Client: The target is a bacterial plasmid stabilization system protein: MKWRIGYSKEADKFIQKHNIRIEVREEMKKFLIKMKGENVNIDLRKLSGEWKGYYRLRKGKLRIIFEVSKSERFLFVEKIDFRGDVYK

The starting nanobody, numbered sequentially along its chain: QVQLVESGGGLVQAGGSLRLSCAASGYTSILRQMGWYRQAPGKERELVAGIRILSGITYYADSVKGRFTISRDNAKNTVYLQMNSLKPEDTAVYYCAASVSKLSGPDYWGQGTQVTVSS

In silico complex, binder last:
């Protein structure tokens, strides 16, 4: 089955404001390639605490926080921002 | 649009058990989190238990850990709260709630169901 990508309202607004939908989609595809065990260069971290179950992916100043459901083959992008934001 | 309907509330003696149900209908595919809140007279509404729909991770208020269990039936879009070892302090109106993201507060609320625990 094909994987789907969903976006929170806040993430979708950020994507539209900065016109980065293609870039975000490409980073999510790299995550899927890495999940299959293939070599791909991504800055990925599994989160803990109140963000348990989420991942953080960085590319340049871009930071993407998302949740994964392997059973539903679904990636949910919760938050996107640029590094250095104090009010994340 | 999403609608939430609670059931299973009632009167029970201390030490007893109840099972609450919350059925979600409508555009339920947008939901990311479901759970239960409660409000006792004169108190603020507080979180009781919740479940992350995608990951299945559950979480509980300290006051109910070990006594209450939240679970979800994916096929029916229904969330359950099994309440064991009930105490008079658990007396409250219990509300089902659902959110479209982790960062938003609850976006949808049920009408509430009364749980009364007598000594």
């Amino acid at each position: 089955m094909k994987w789907r990508i969903g976006y929170s309202k806040e993430a979708d607004k950020f994507i539209q404001k900065h016109n980065i939908r293609i870039e975000v989609r490409e980073e999510m595809k790299k995550f899927l390639i890495k999940m299959k065990g293939e070599n791909v260069n991504i800055d990925l971290r599994k989160l803990s605490g109140e963000w348990k179950g989420y991942y953080r992916l960085r590319k340049g100043k871009l930071r993407i926080i998302f949740e994964v459901s392997k059973s539903e083959r679904f990636l949910f992008v919760e938050k996107i921002d640029f590094r250095g934001d104090v009010y994340k | 649009q999403v609608q939430l309907v609670e059931s299973g509330g009632g009167l029970v003696q201390a030490g007893g058990s109840l099972r609450l149900s919350c059925a979600a209908s409508g555009y339920t595919s947008i939901l990311r989190q479901m759970g239960w809140y409660r409000q006792a007279p004169g108190k603020e509404r507080e979180l009781v238990a919740g479940i992350r729909i995608l990951s299945g991770i559950t979480y509980y208020a300290d006051s109910v850990k070990g006594r209450f269990t939240i679970s979800r039936d994916n096929a029916k879009n229904t969330v359950y709260l099994q309440m064991n070892s009930l105490k008079p302090e658990d007396t409250a109106v219990y509300y089902c709630a659902a959110s479209v993201s982790k960062l938003s507060g609850p976006d949808y609320w049920g009408q509430g169901t009364q749980v009364t625990v007598s000594s």

Consultant: All structures and binding outcomes here are computed, and none has been checked by experiment.

Client: What is the expected effect of S55F, V100L and L103D on binding?

Consultant: They are expected to diminish it greatly. Binder Ser55 hydrogen-bonds to target Glu67, Val100 grazes target Phe76, and Leu103 rests against target Trp51, Glu78 and Lys79. The variant cannot be placed reliably, so the cause is unclear, though phenylalanine cannot make serine's bond.

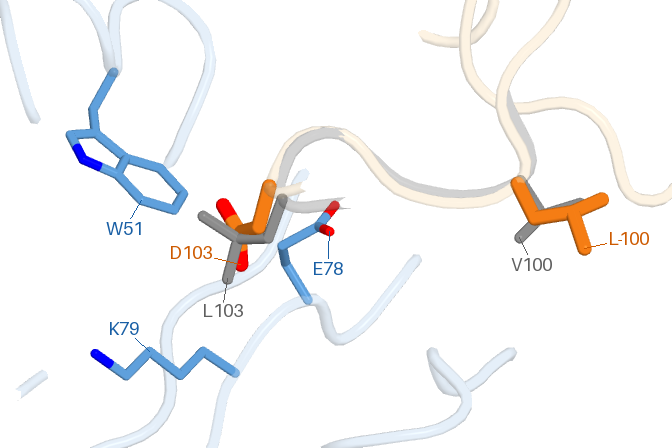
L103D and V100L laid onto the earlier pose near Trp51, Glu78 and Lys79, with old side chains gray, new ones orange and target residues blue. Only one of the repeated predictions is pictured each time, with dashes for its possible hydrogen bonds; a bond that most other predictions lack is treated as absent in the text.

Client: Does V100E alone retain, exceed or fall short of the starting design's binding?

Consultant: It is predicted to exceed it and becomes the running best. In CDR3, valine's faint contact with target Phe76 gives way to a salt bridge with target Lys9. That charge pairing probably outweighs binder Ser101 losing touch with Phe76.

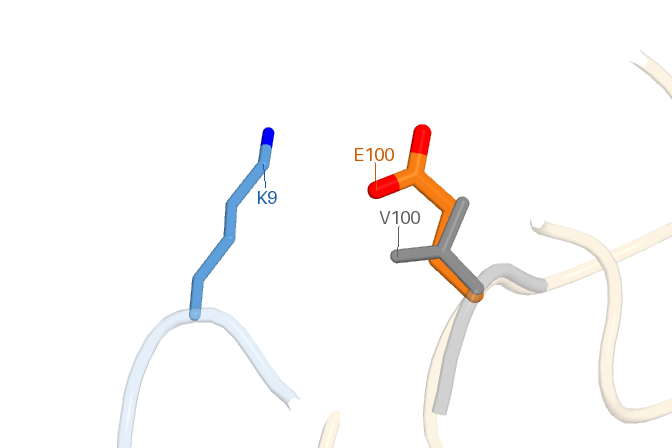
V100E beside target Lys9.

Client: Should R32Y with S55R be considered a gain-of-binding variant?

Consultant: No, it loses heavily in the prediction. In CDR1, Tyr32 hydrogen-bonds to target Tyr54 and keeps arginine's contact with Phe76, but not Phe74. Binder Arg55 forms a salt bridge with target Glu67, yet the pose shifts and binder Arg52 loses its hold on target Lys52 and Tyr54.

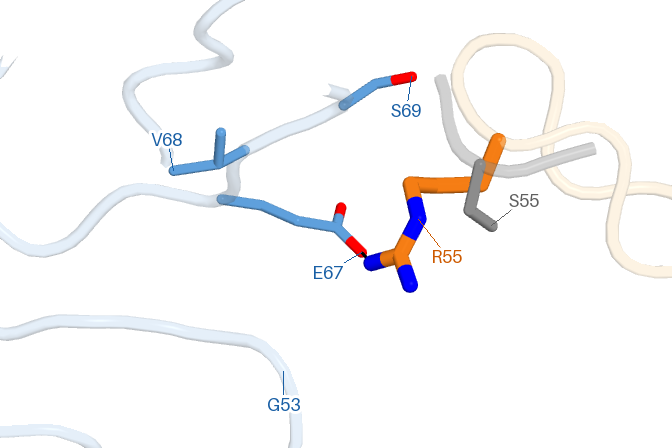
S55R near target Glu67, Val68 and Ser69, with the old binder laid onto the new pose.

Client: What should I expect from L54F, S55V and E100K?

Consultant: Much weaker predicted binding, with no dependable pose. Valine cannot reproduce Ser55's side-chain bond to target Glu67, and lysine puts a positive charge where the partner of target Lys9 sat. Any of the three mutations could be responsible.

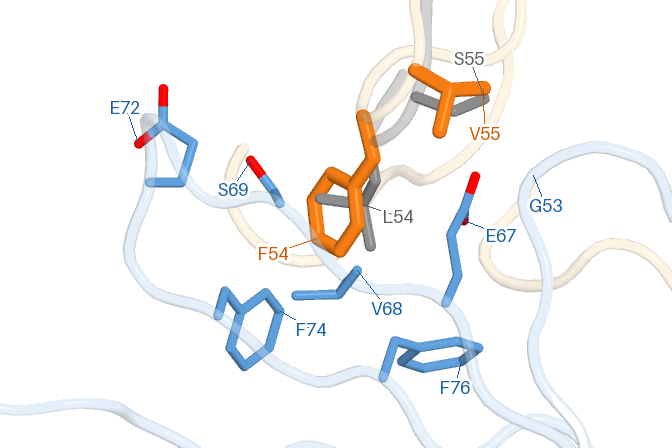
L54F and S55V near target Glu67, Ser69, Phe74 and Phe76.

Client: How does the design with R52G, S55N and D107A compare with the running best?

Consultant: It exceeds it in predicted binding, and all three carry forward. Binder Gly52 gives up arginine's contacts with target Lys52 and Tyr54, Asn55 keeps a hydrogen bond to target Glu67, and position 107 makes no lasting contact either way. Binder Ile57 now reaches target Gly53, and Ser101 regains Phe76. Removing arginine may let CDR2 settle, but no single mutation can be credited.

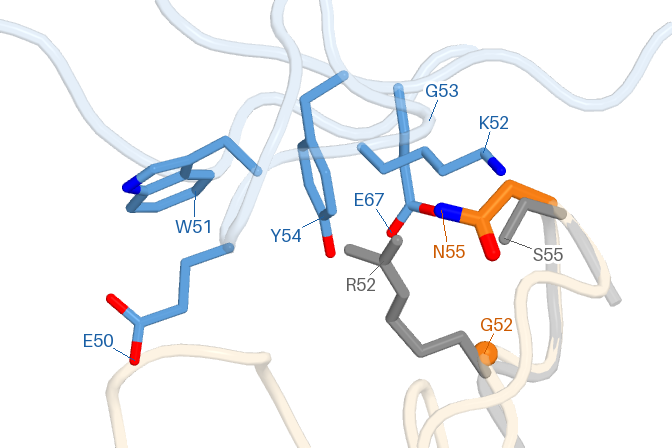
S55N and R52G near target Lys52, Gly53, Tyr54 and Glu67.

Client: Is I57V with S99K a gain-of-binding variant?

Consultant: Yes, a gain is predicted, making this the running best. The smaller Val57 still touches target Lys52 but leaves Gly53, which binder Asn55 picks up. Binder Lys102 adds contact with target Glu78. Position 99 has no persistent target contact before or after, so any contribution is probably indirect.

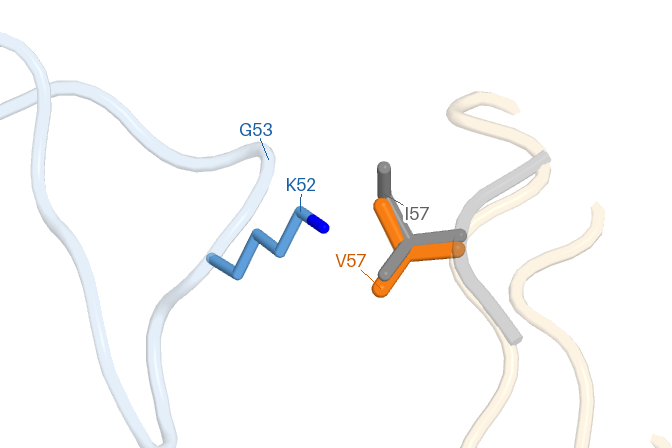
I57V beside target Lys52 and Gly53.

Client: What is the expected effect of L103Y?

Consultant: Binding is expected to drop sharply. Tyrosine keeps target Trp51 and the backbone bond to Glu78, and adds a hydrogen bond to Glu50. However, leucine's close fit against Glu78 and Lys79 disappears, suggesting that shape matters more here than an extra polar bond.

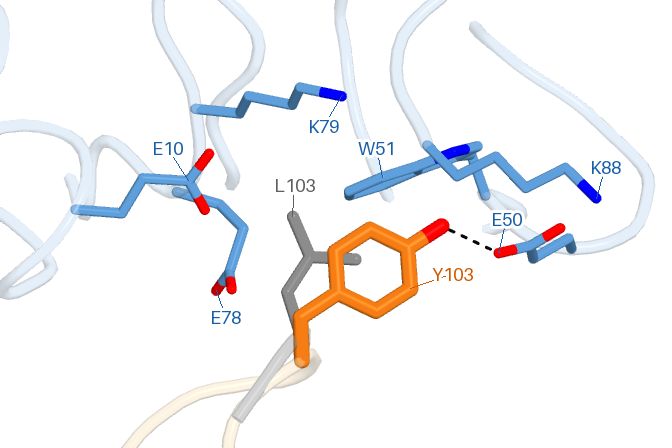
L103Y near target Glu50, Trp51, Glu78 and Lys79.

Client: Does N55R retain, exceed or fall short of the running best's binding?

Consultant: It falls far short in the model. Arginine lies against target Glu67 and bonds to Val68's backbone, but loses asparagine's Glu67 hydrogen bond and Gly53 contact. Binder Val57 also leaves target Lys52. The site seems to suit a short polar residue, despite the nearby negative charge.

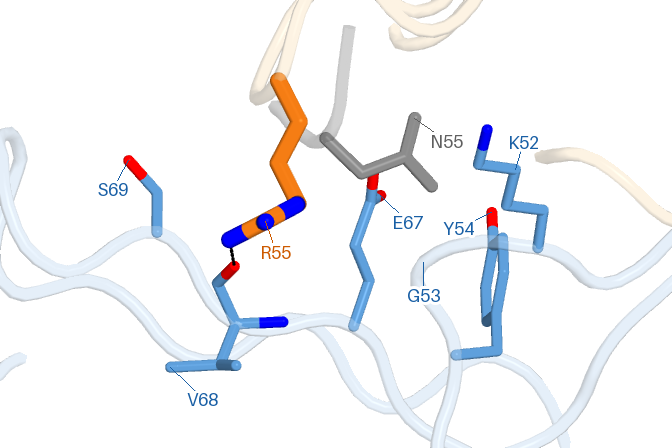
N55R near target Gly53, Glu67 and Val68.

Client: Do Q33E, G52R and E100V together gain binding?

Consultant: No, a loss is predicted. Binder Arg52 engages target Tyr54 and forms a salt bridge with Glu67, while Glu33 drops glutamine's light touch on Tyr54. Val100 forfeits the salt bridge to target Lys9, a plausible cost, since this reverses a mutation that helped alone.

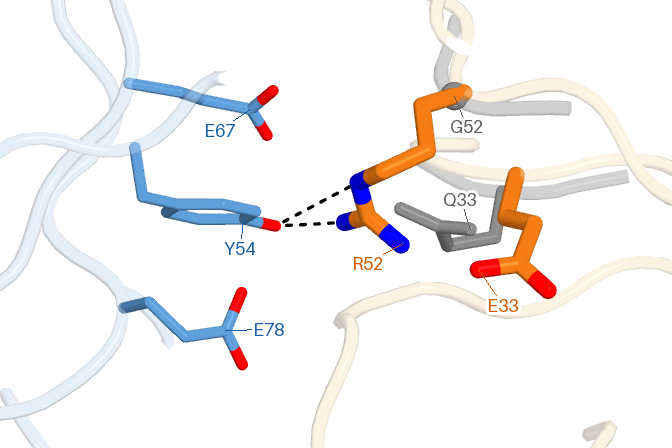
G52R and Q33E near target Tyr54, Glu67 and Glu78.

Client: What is K102F expected to do?

Consultant: It is expected to diminish binding greatly. Phenylalanine keeps target Trp51, Tyr54 and Glu78, but loses lysine's contact with Glu50, including a hydrogen bond to its backbone. Lysine probably fits because its carbon chain lies along the aromatic rings while its tip donates that bond.

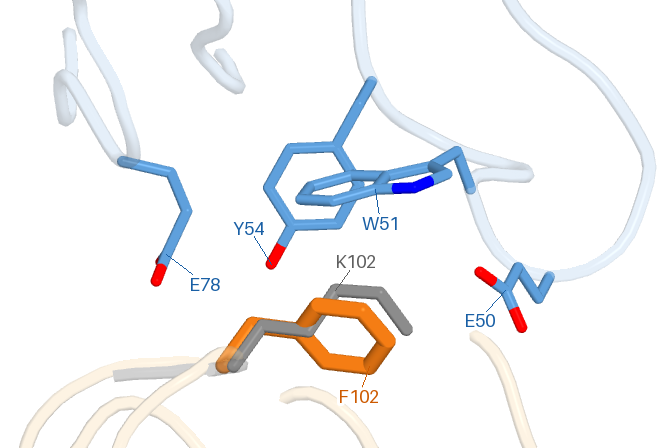
K102F among target Glu50, Trp51, Tyr54 and Glu78.

Client: Where do R32N, L54F and L103R leave binding relative to the running best?

Consultant: Far short, by prediction. Binder Arg32 and Leu54 both cover target Phe74 and Phe76, and Leu103 covers Trp51. Both aromatic patches may be disturbed, but without a trustworthy pose the new contacts are unknown.

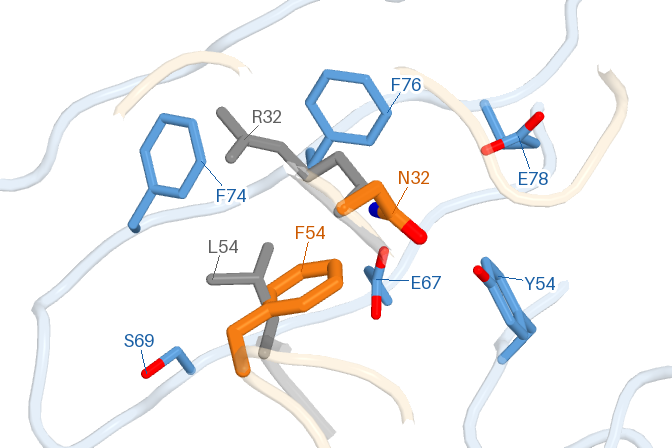
L54F and R32N laid onto the earlier pose near target Glu67, Phe74 and Phe76.

Client: Should L54F with K102L count as a gain?

Consultant: No, the computed loss is large, and the placement is again uncertain. Leucine lacks Lys102's amine for bonding to target Glu50's backbone. Phenylalanine may crowd binder position 54, though it never appears as a lone mutation.

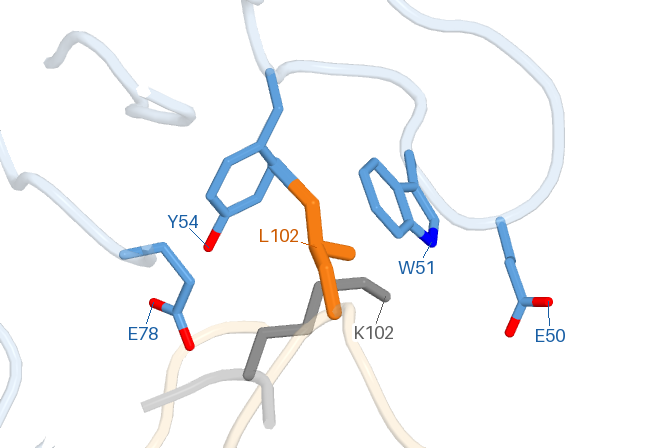
K102L near target Glu50, Trp51, Tyr54 and Glu78.

Client: What is the expected effect of L54V and L103R?

Consultant: Much weaker binding is expected. The shorter Val54 gains target Val68 but no longer reaches Phe76. Arg103 keeps leucine's contacts and adds a salt bridge to target Glu10, but brings positive charge close to Lys79. Lost packing or repulsion could explain the drop.

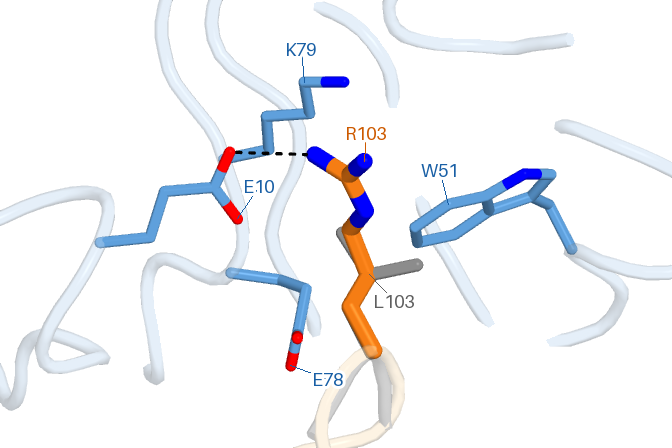
L103R near target Glu10, Trp51, Glu78 and Lys79.

Client: Does the R32W, L54H and V57W design match the running best?

Consultant: It is predicted to fall far short. Binder Trp32 bonds to target Glu67 and keeps Phe76 but loses Phe74. His54 holds only Phe74, losing leucine's contacts with Glu67, Ser69 and Phe76, and Trp57 merely brushes target Lys52 and Gly53. These larger rings apparently fit less snugly.

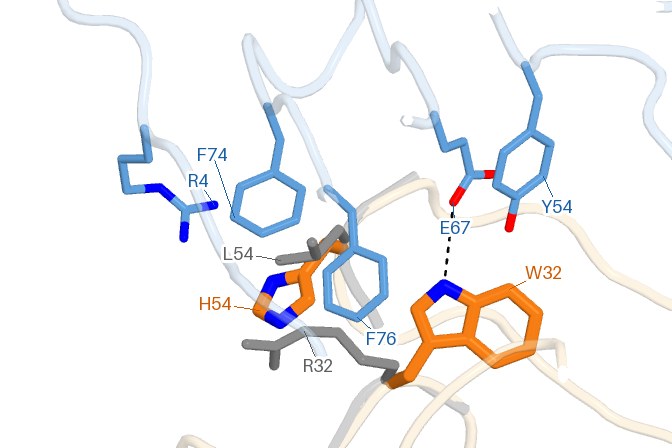
L54H and R32W near target Glu67, Phe74 and Phe76, with the old binder laid onto the new pose.

Client: Do E100K, S101L and K102V make a gain-of-binding variant?

Consultant: No, they bring a large predicted loss. CDR3 gives up Glu100's salt bridge to target Lys9, Ser101's hydrogen bond to target Glu78 and Lys102's bond to target Glu50's backbone. New Glu50 contacts from binder Gln33 and Tyr59 apparently do not compensate.

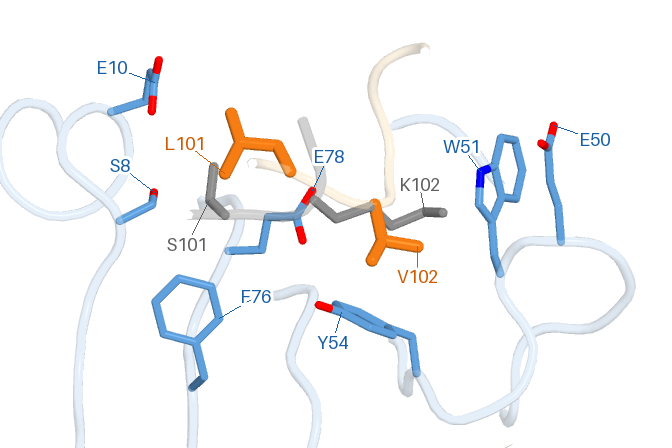
K102V and S101L near target Glu50, Trp51, Tyr54 and Glu78.

Client: What is expected of K102S with L103A?

Consultant: Greatly diminished binding is predicted, with no credible pose. Both side chains shrink, probably leaving too little to cover target Trp51 and its neighbours.

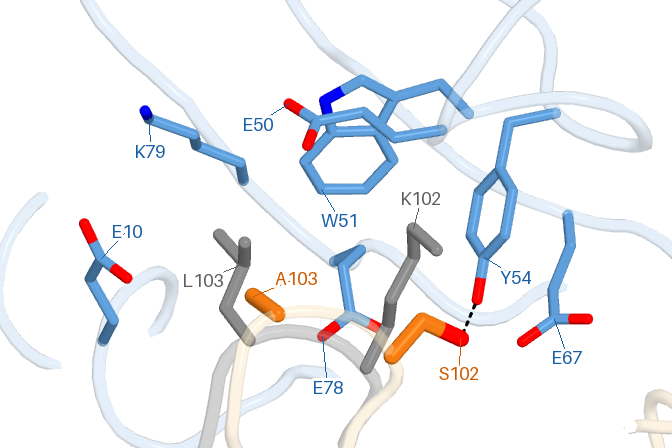
K102S and L103A near target Trp51, Tyr54, Glu78 and Lys79.

Client: Which design is best overall?

Consultant: The one carrying R52G, S55N, I57V, S99K, V100E and D107A. Its modelled interface is confident, and its predicted binding is far better than the starting design's.

Its sequence is: QVQLVESGGGLVQAGGSLRLSCAASGYTSILRQMGWYRQAPGKERELVAGIGILNGVTYYADSVKGRFTISRDNAKNTVYLQMNSLKPEDTAVYYCAAKESKLSGPAYWGQGTQVTVSS

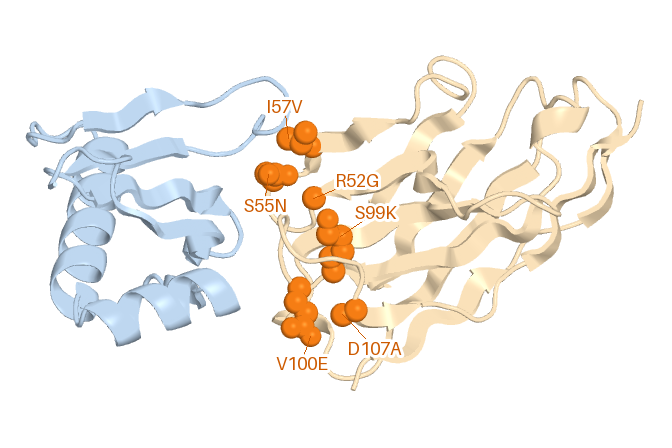
The final complex, with the target pale blue, the binder pale orange and side chains that differ from the start as orange spheres.

Client: What does this target want from a binder?

Consultant: In CDR3, the predictions favor an acid at 100 facing target Lys9, lysine at 102 reaching past Trp51 and Tyr54 to Glu50's backbone, and leucine at 103 against Trp51, Glu78 and Lys79. Ser101 and the backbone of 102 and 103 hydrogen-bond to target Glu78.

In CDR1 and CDR2, they favor binder Arg32 and Leu54 over target Phe74 and Phe76, a short polar residue at 55 bonding to Glu67, and a compact hydrophobic one at 57 against Lys52. Support for 32, 54, 57 and 101 comes only from combined mutations.

The predictions argue against arginine at 55, phenylalanine at 102 and tyrosine at 103, and more tentatively against lysine at 100 or shrinking 102 and 103 together. A new salt bridge appears to be a poor trade when it disturbs the existing fit.